Side-chain changes in a minibinder against FAD:protein FMN transferase

The target was FAD:protein FMN transferase from Microbacterium, possibly just one domain of it. The site was an exposed strand edge, with neighbouring strands, loops and a helix.

Target sequence: MQQRVALEHPYDGSRAVGVWTLDAGALCASATNRRAWGDGLHHVLDARTGEPVREYAATWAVASDAMTADAVATALFFDGGPRFAERSEASWVRMRTDGSVEWSPHCEAELFV

Starting binder, 91 residues: GPEKLMTYEKDYETPSGRRLRIRIDPYAFYDEETRRYVAILKALAMYKDGDDWREVLLRVNYVVAKSRDELIRKVKEAIAKITEDFKRQFA

All structures and binding effects here came from computation, not measurement. At the start, the binder's fourth strand paired with the target through backbone hydrogen bonds, from L58 to target W103 and from V60 to target V101. The binder's helix brought D85, R88 and Q89 against target D79, R94 and R96. Changes always refer to the binder.

1. The first design was I40K+Y47R+L58A. I40 had no steady contact, Y47 grazed target R83, and L58 lay against target W103 and P105. In the prediction, the set seemed favorable to binding, and it was carried forward. K40 hydrogen-bonded to the backbone of target V113, R47 formed a salt bridge with target E86, and A58 kept the strand pairing but lost target P105. The new polar contacts may have outweighed the lost packing, though no change was tested alone.

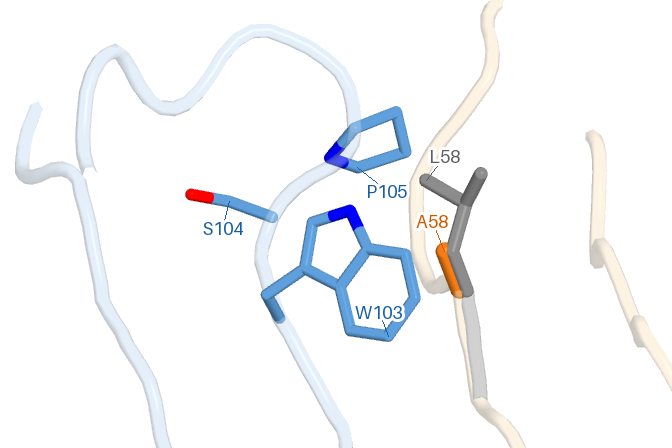
L58A beside target W103 and P105, with the old side chain gray, the new one orange and target residues blue. These views use one predicted model apiece and draw its polar contacts as dashes; the text counts only contacts that most of the models share.

2. Next came R59M+F90Y. R59 had a salt bridge with target E102 and touched target R96 and S100, while F90 rested on target P82 and R83. Binding was expected to be weaker than for the best design so far. Y90 kept the same partners, whereas neutral M59 lost the bridge and target S100, making it the likelier cause.

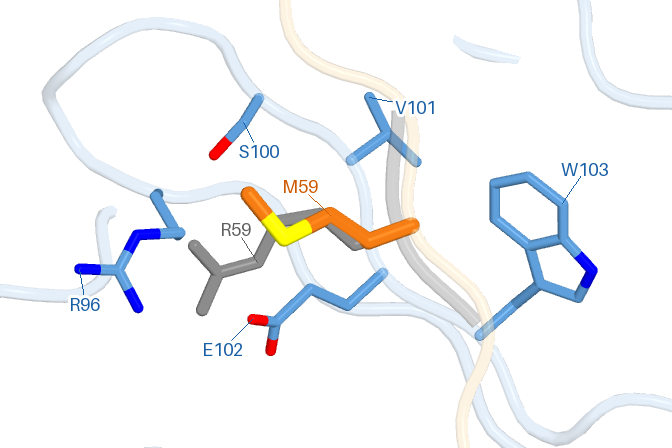
R59M near target R96, S100 and E102.

3. R59E reversed the charge lying between target E102 and the positive target R96. As far as predicted binding went, this was detrimental. E59 bridged to target R96 but faced a like charge in target E102, suggesting that the glutamate was the more valuable partner.

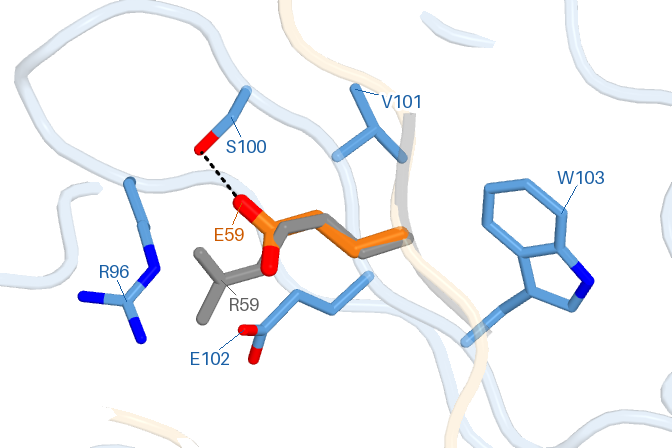
R59E near target R96 and E102.

4. In L57F+V60I+D85E, L57 had nestled against target P82, W92 and E102, V60 had touched target W103 and V113, and D85 had bridged to target R96. The modelled binder appeared to bind far less tightly, and no reliable pose emerged. All three side chains grew, so crowding was plausible, but there were no contacts to check.

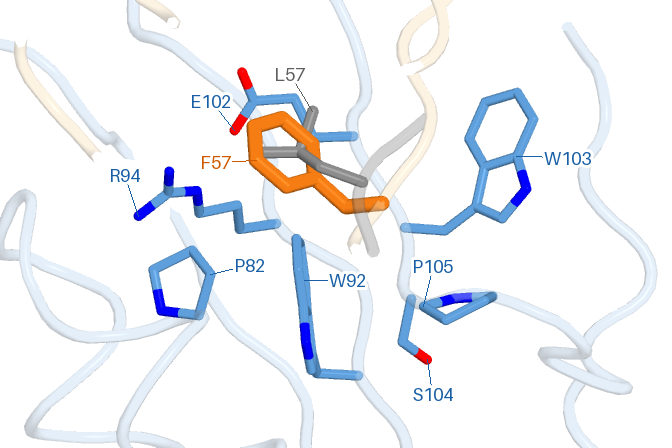
L57F among target P82, W92 and E102.

5. K40V+L57M+N61L altered the lysine bonded to target V113, the leucine on target P82, W92 and E102, and the asparagine against target S100. According to the prediction, this made the binder much worse at holding the target. V40 lost the hydrogen bond, M57 lost target P82, and binder E55 left target P105, while L61 still met target S100. Several losses probably added up.

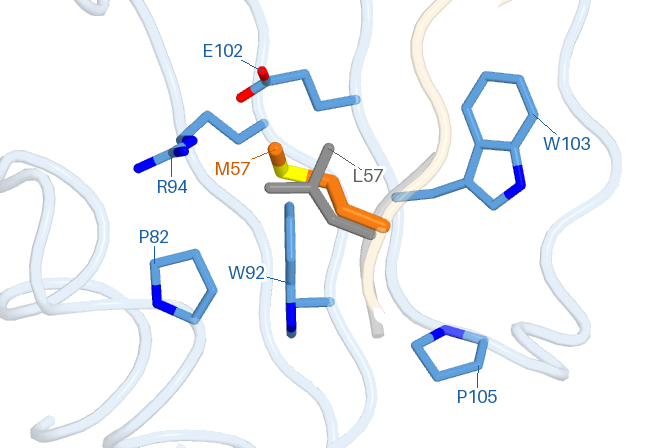
L57M among target P82, W92 and E102.

6. E55P replaced a binder glutamate resting on target P105. In the model, this variant engaged the target about as strongly as the best design so far, and it was not kept. Proline preserved that contact, although binder F90 lost target P82. The negative charge here seemed dispensable.

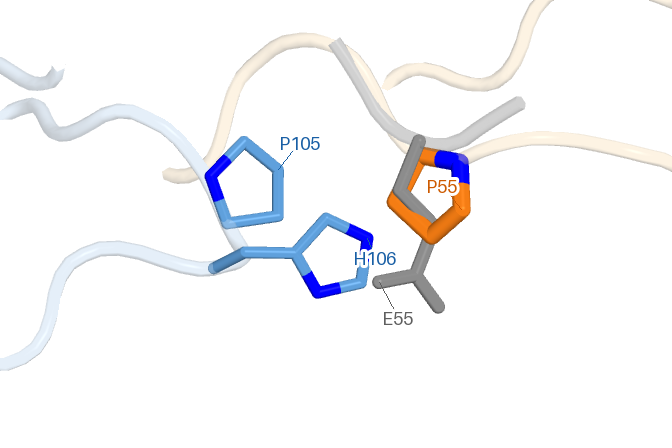
E55P beside target P105 and H106.

7. R54M replaced an arginine that bridged to target E86. It seemed inconsequential for computed binding and was not kept either. M54 only brushed that glutamate, but binder R47 also paired with it, perhaps making a second bridge unnecessary.

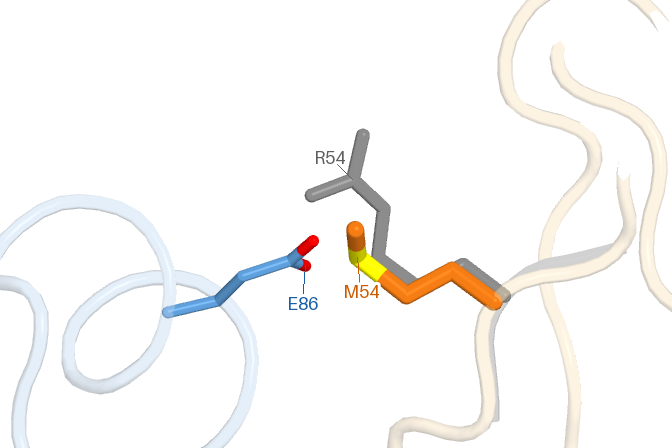
R54M beside target E86.

8. In A58E+R88E, A58 had lain on target W103, and R88 had bridged to target E55 and D79. Expected binding was far weaker than for the best design so far. E58 added a hydrogen bond to target W103 and reached target P105. However, E88 traded both bridges for a like charge beside target D79, and binder Q89 lost target Y56. The reversal at 88 was the likelier problem.

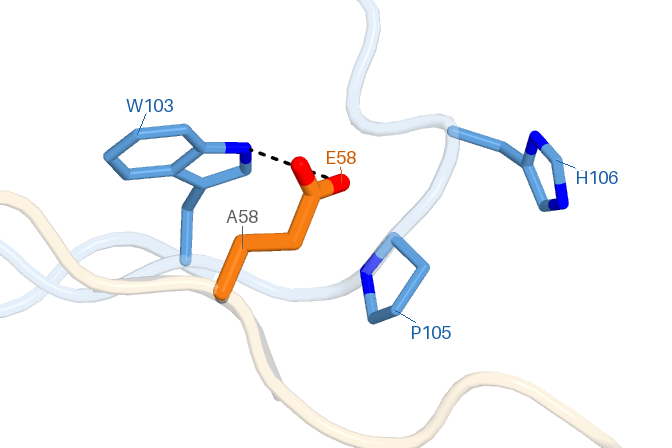
A58E beside target W103 and P105.

9. R59L+Q89E changed the arginine paired with target E102 and the glutamine hydrogen-bonded to target Y56 and R94. For predicted binding, the pair was highly detrimental. L59 made no salt bridge. E89 gained one with target R94 and contacted target G80 and P82, but sat near negative target D79. That repulsion and the missing bridge may have outweighed the gains.

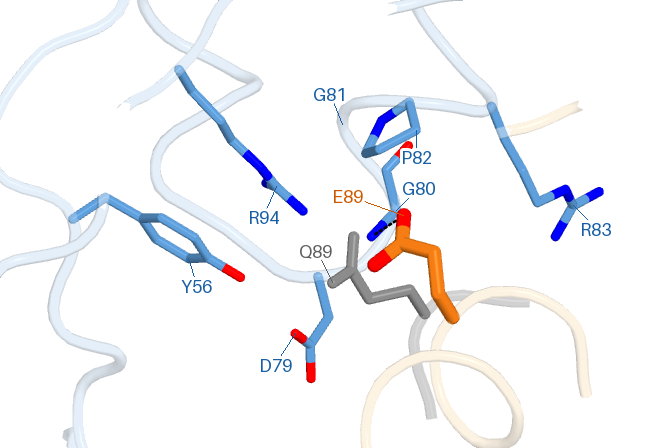
Q89E among target D79, G80, P82 and R94.

10. R54Y+R59S replaced the arginines bridging to target E86 and E102, respectively. With these changes, the modelled binder appeared to bind less tightly. Y54 had no stable contact, S59 merely touched target E102, and binder R88 lost its bridge to target E55. Since R54M had been tolerated, suspicion fell mainly on position 59.

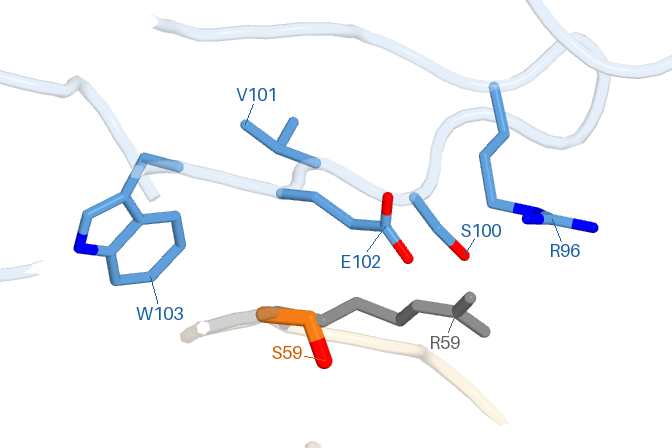
R59S near target R96, S100 and E102.

11. In R54K+F86R+R88Y, R54 had paired with target E86, F86 had grazed target E102, and R88 had paired with target E55 and D79. The prediction had this binder much worse at holding the target. It could not be placed reliably, so blaming the removal of R88's charge was only a guess.

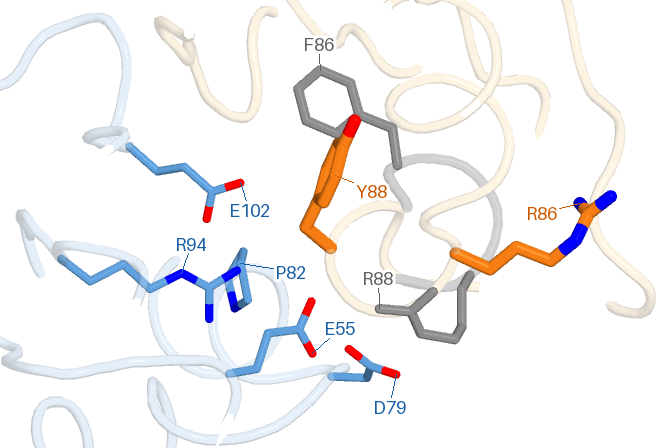
R88Y and F86R laid onto the earlier design's pose, near target E55, D79 and E102.

12. K40E+E55K reversed two binder charges, one at the backbone of target V113 and one on target P105. This variant was computed to engage the target far less strongly than the best design so far. K55 kept its contact, E40 had no steady partner, and binder N61 lost target S100. Glutamate cannot donate a hydrogen bond as lysine does, which may explain part of the drop.

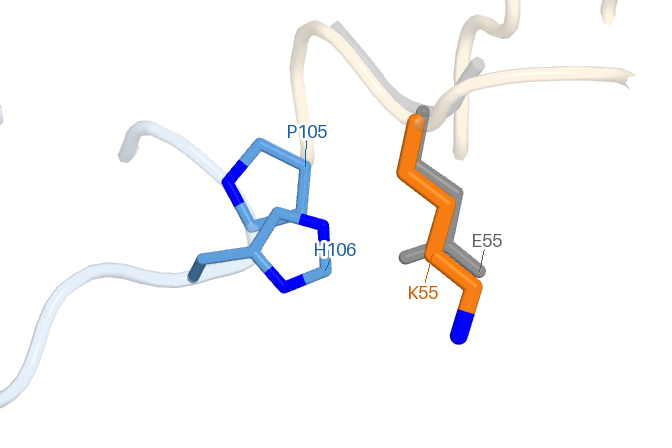
E55K beside target P105 and H106.

13. V60L+Q89T changed the valine on target W103 and V113 and the glutamine bonded to target Y56 and R94. The pair seemed unfavorable to predicted binding. L60 kept its partners, and T89 shifted to target P82 and R83, but binder K40 lost its hydrogen bond and binder F90 left target P82. The larger leucine may have disturbed the fit around target V113.

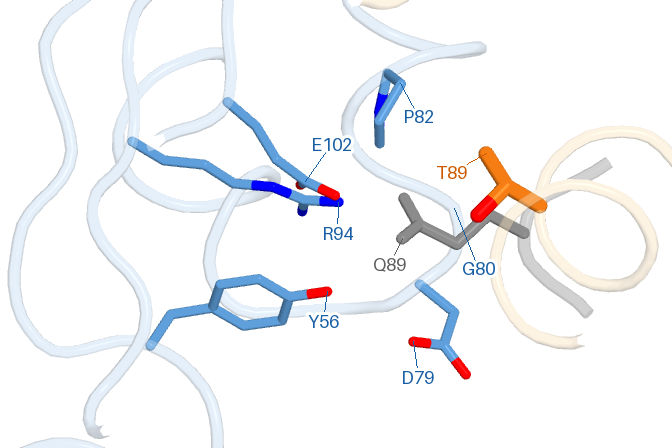
Q89T among target Y56, P82 and R94.

14. E55I+V60L+Q89R changed those same two residues, plus the glutamate on target P105. Where modelled binding was concerned, this was severely detrimental. No dependable pose remained, so contacts could not explain the result.

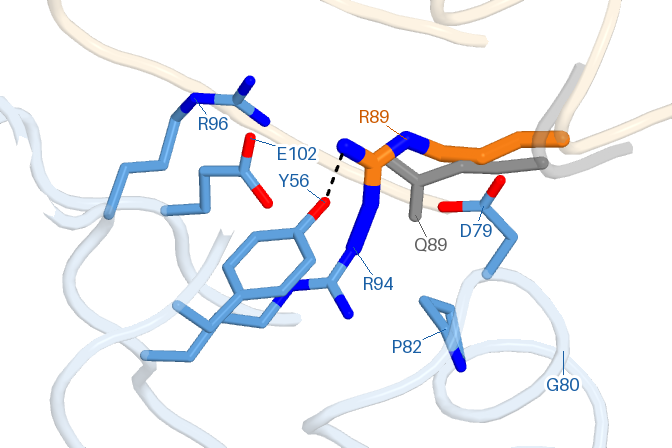
Q89R among target Y56, D79, R94 and R96.

15. E55V+Q89R left V60 alone, changing only the residue on target P105 and the one bonded to target Y56 and R94. The binder again appeared to bind far less tightly in the prediction, with no trustworthy pose. Both designs carried R89, whose long, positive side chain might have clashed with target R94, but both also changed position 55.

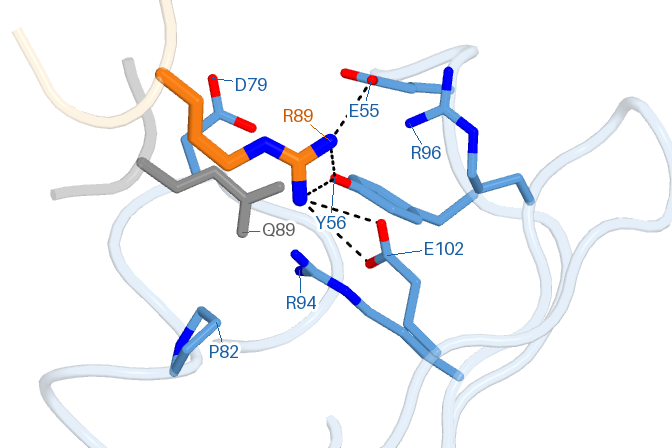
Q89R among target E55, Y56, D79 and R94.

16. Q89I alone replaced the glutamine bonded to target Y56 and R94. According to the prediction, it made the binder better at holding the target, and it was carried forward. I89 gave up both hydrogen bonds and settled against target D79 and P82, while binder F90 left that proline. Nonpolar packing probably paid better here than hydrogen bonds that compete with water. Threonine had also reached target P82, but it was smaller, more polar and accompanied by V60L.

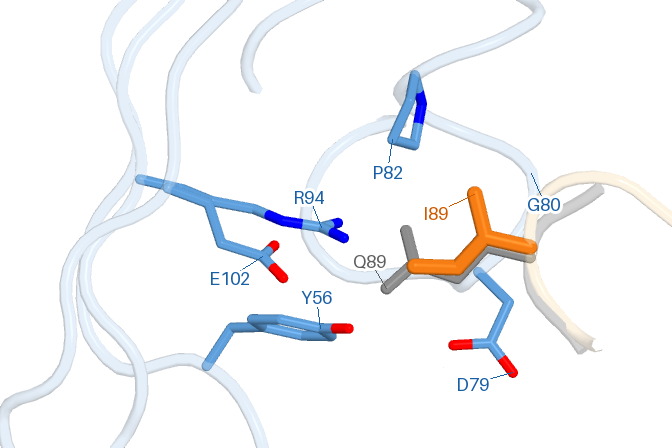
Q89I among target Y56, D79, P82 and R94.

17. In A58F+N61S, A58 had rested on target W103 and N61 on target S100. The variant was predicted to engage the target more strongly than the best design so far, and both changes were kept. F58 covered target W103 and P105 with the strand pairing intact, and S61 hydrogen-bonded to target S100, although binder I89 lost target D79. The aromatic packing, the new hydrogen bond or both could have helped.

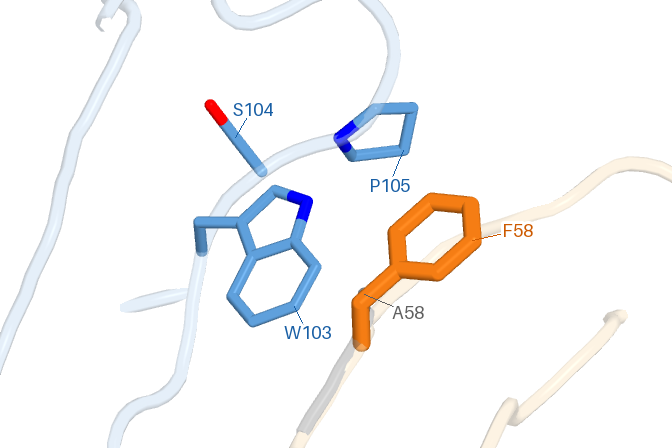
A58F beside target W103 and P105.

The best design overall carried I40K+Y47R+L58F+N61S+Q89I. It had a confidently modelled interface and was predicted to bind far better than the start.

Final sequence: GPEKLMTYEKDYETPSGRRLRIRIDPYAFYDEETRRYVAKLKALAMRKDGDDWREVLFRVSYVVAKSRDELIRKVKEAIAKITEDFKRIFA

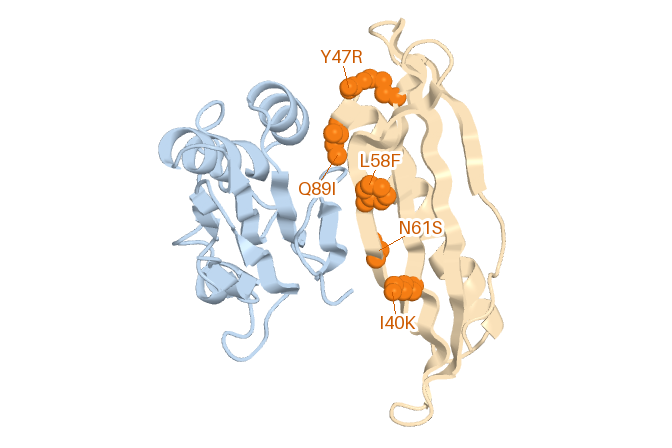
The final complex, with the target pale blue, the binder pale orange and side chains that differ from the start as orange spheres.

Overall, the predictions favored a binder strand paired with target W103 and V101 through positions 58 and 60. The best version had leucine at 57, an aromatic ring at 58, valine at 60 and a small hydrogen-bonding residue at 61, though these were only tested in combinations. Single changes supported arginine at 59, facing target E102, and nonpolar isoleucine at 89, on target P82. Combined changes also pointed to positive side chains at 40 for the backbone of target V113, at 47 for target E86, and at 88 for target E55 and D79.

Binder positions 54 and 55 each tolerated an uncharged replacement. The predictions argued against designs that removed the positive charge at 40, 59 or 88, put either charge at 89, or swapped out L57 or V60.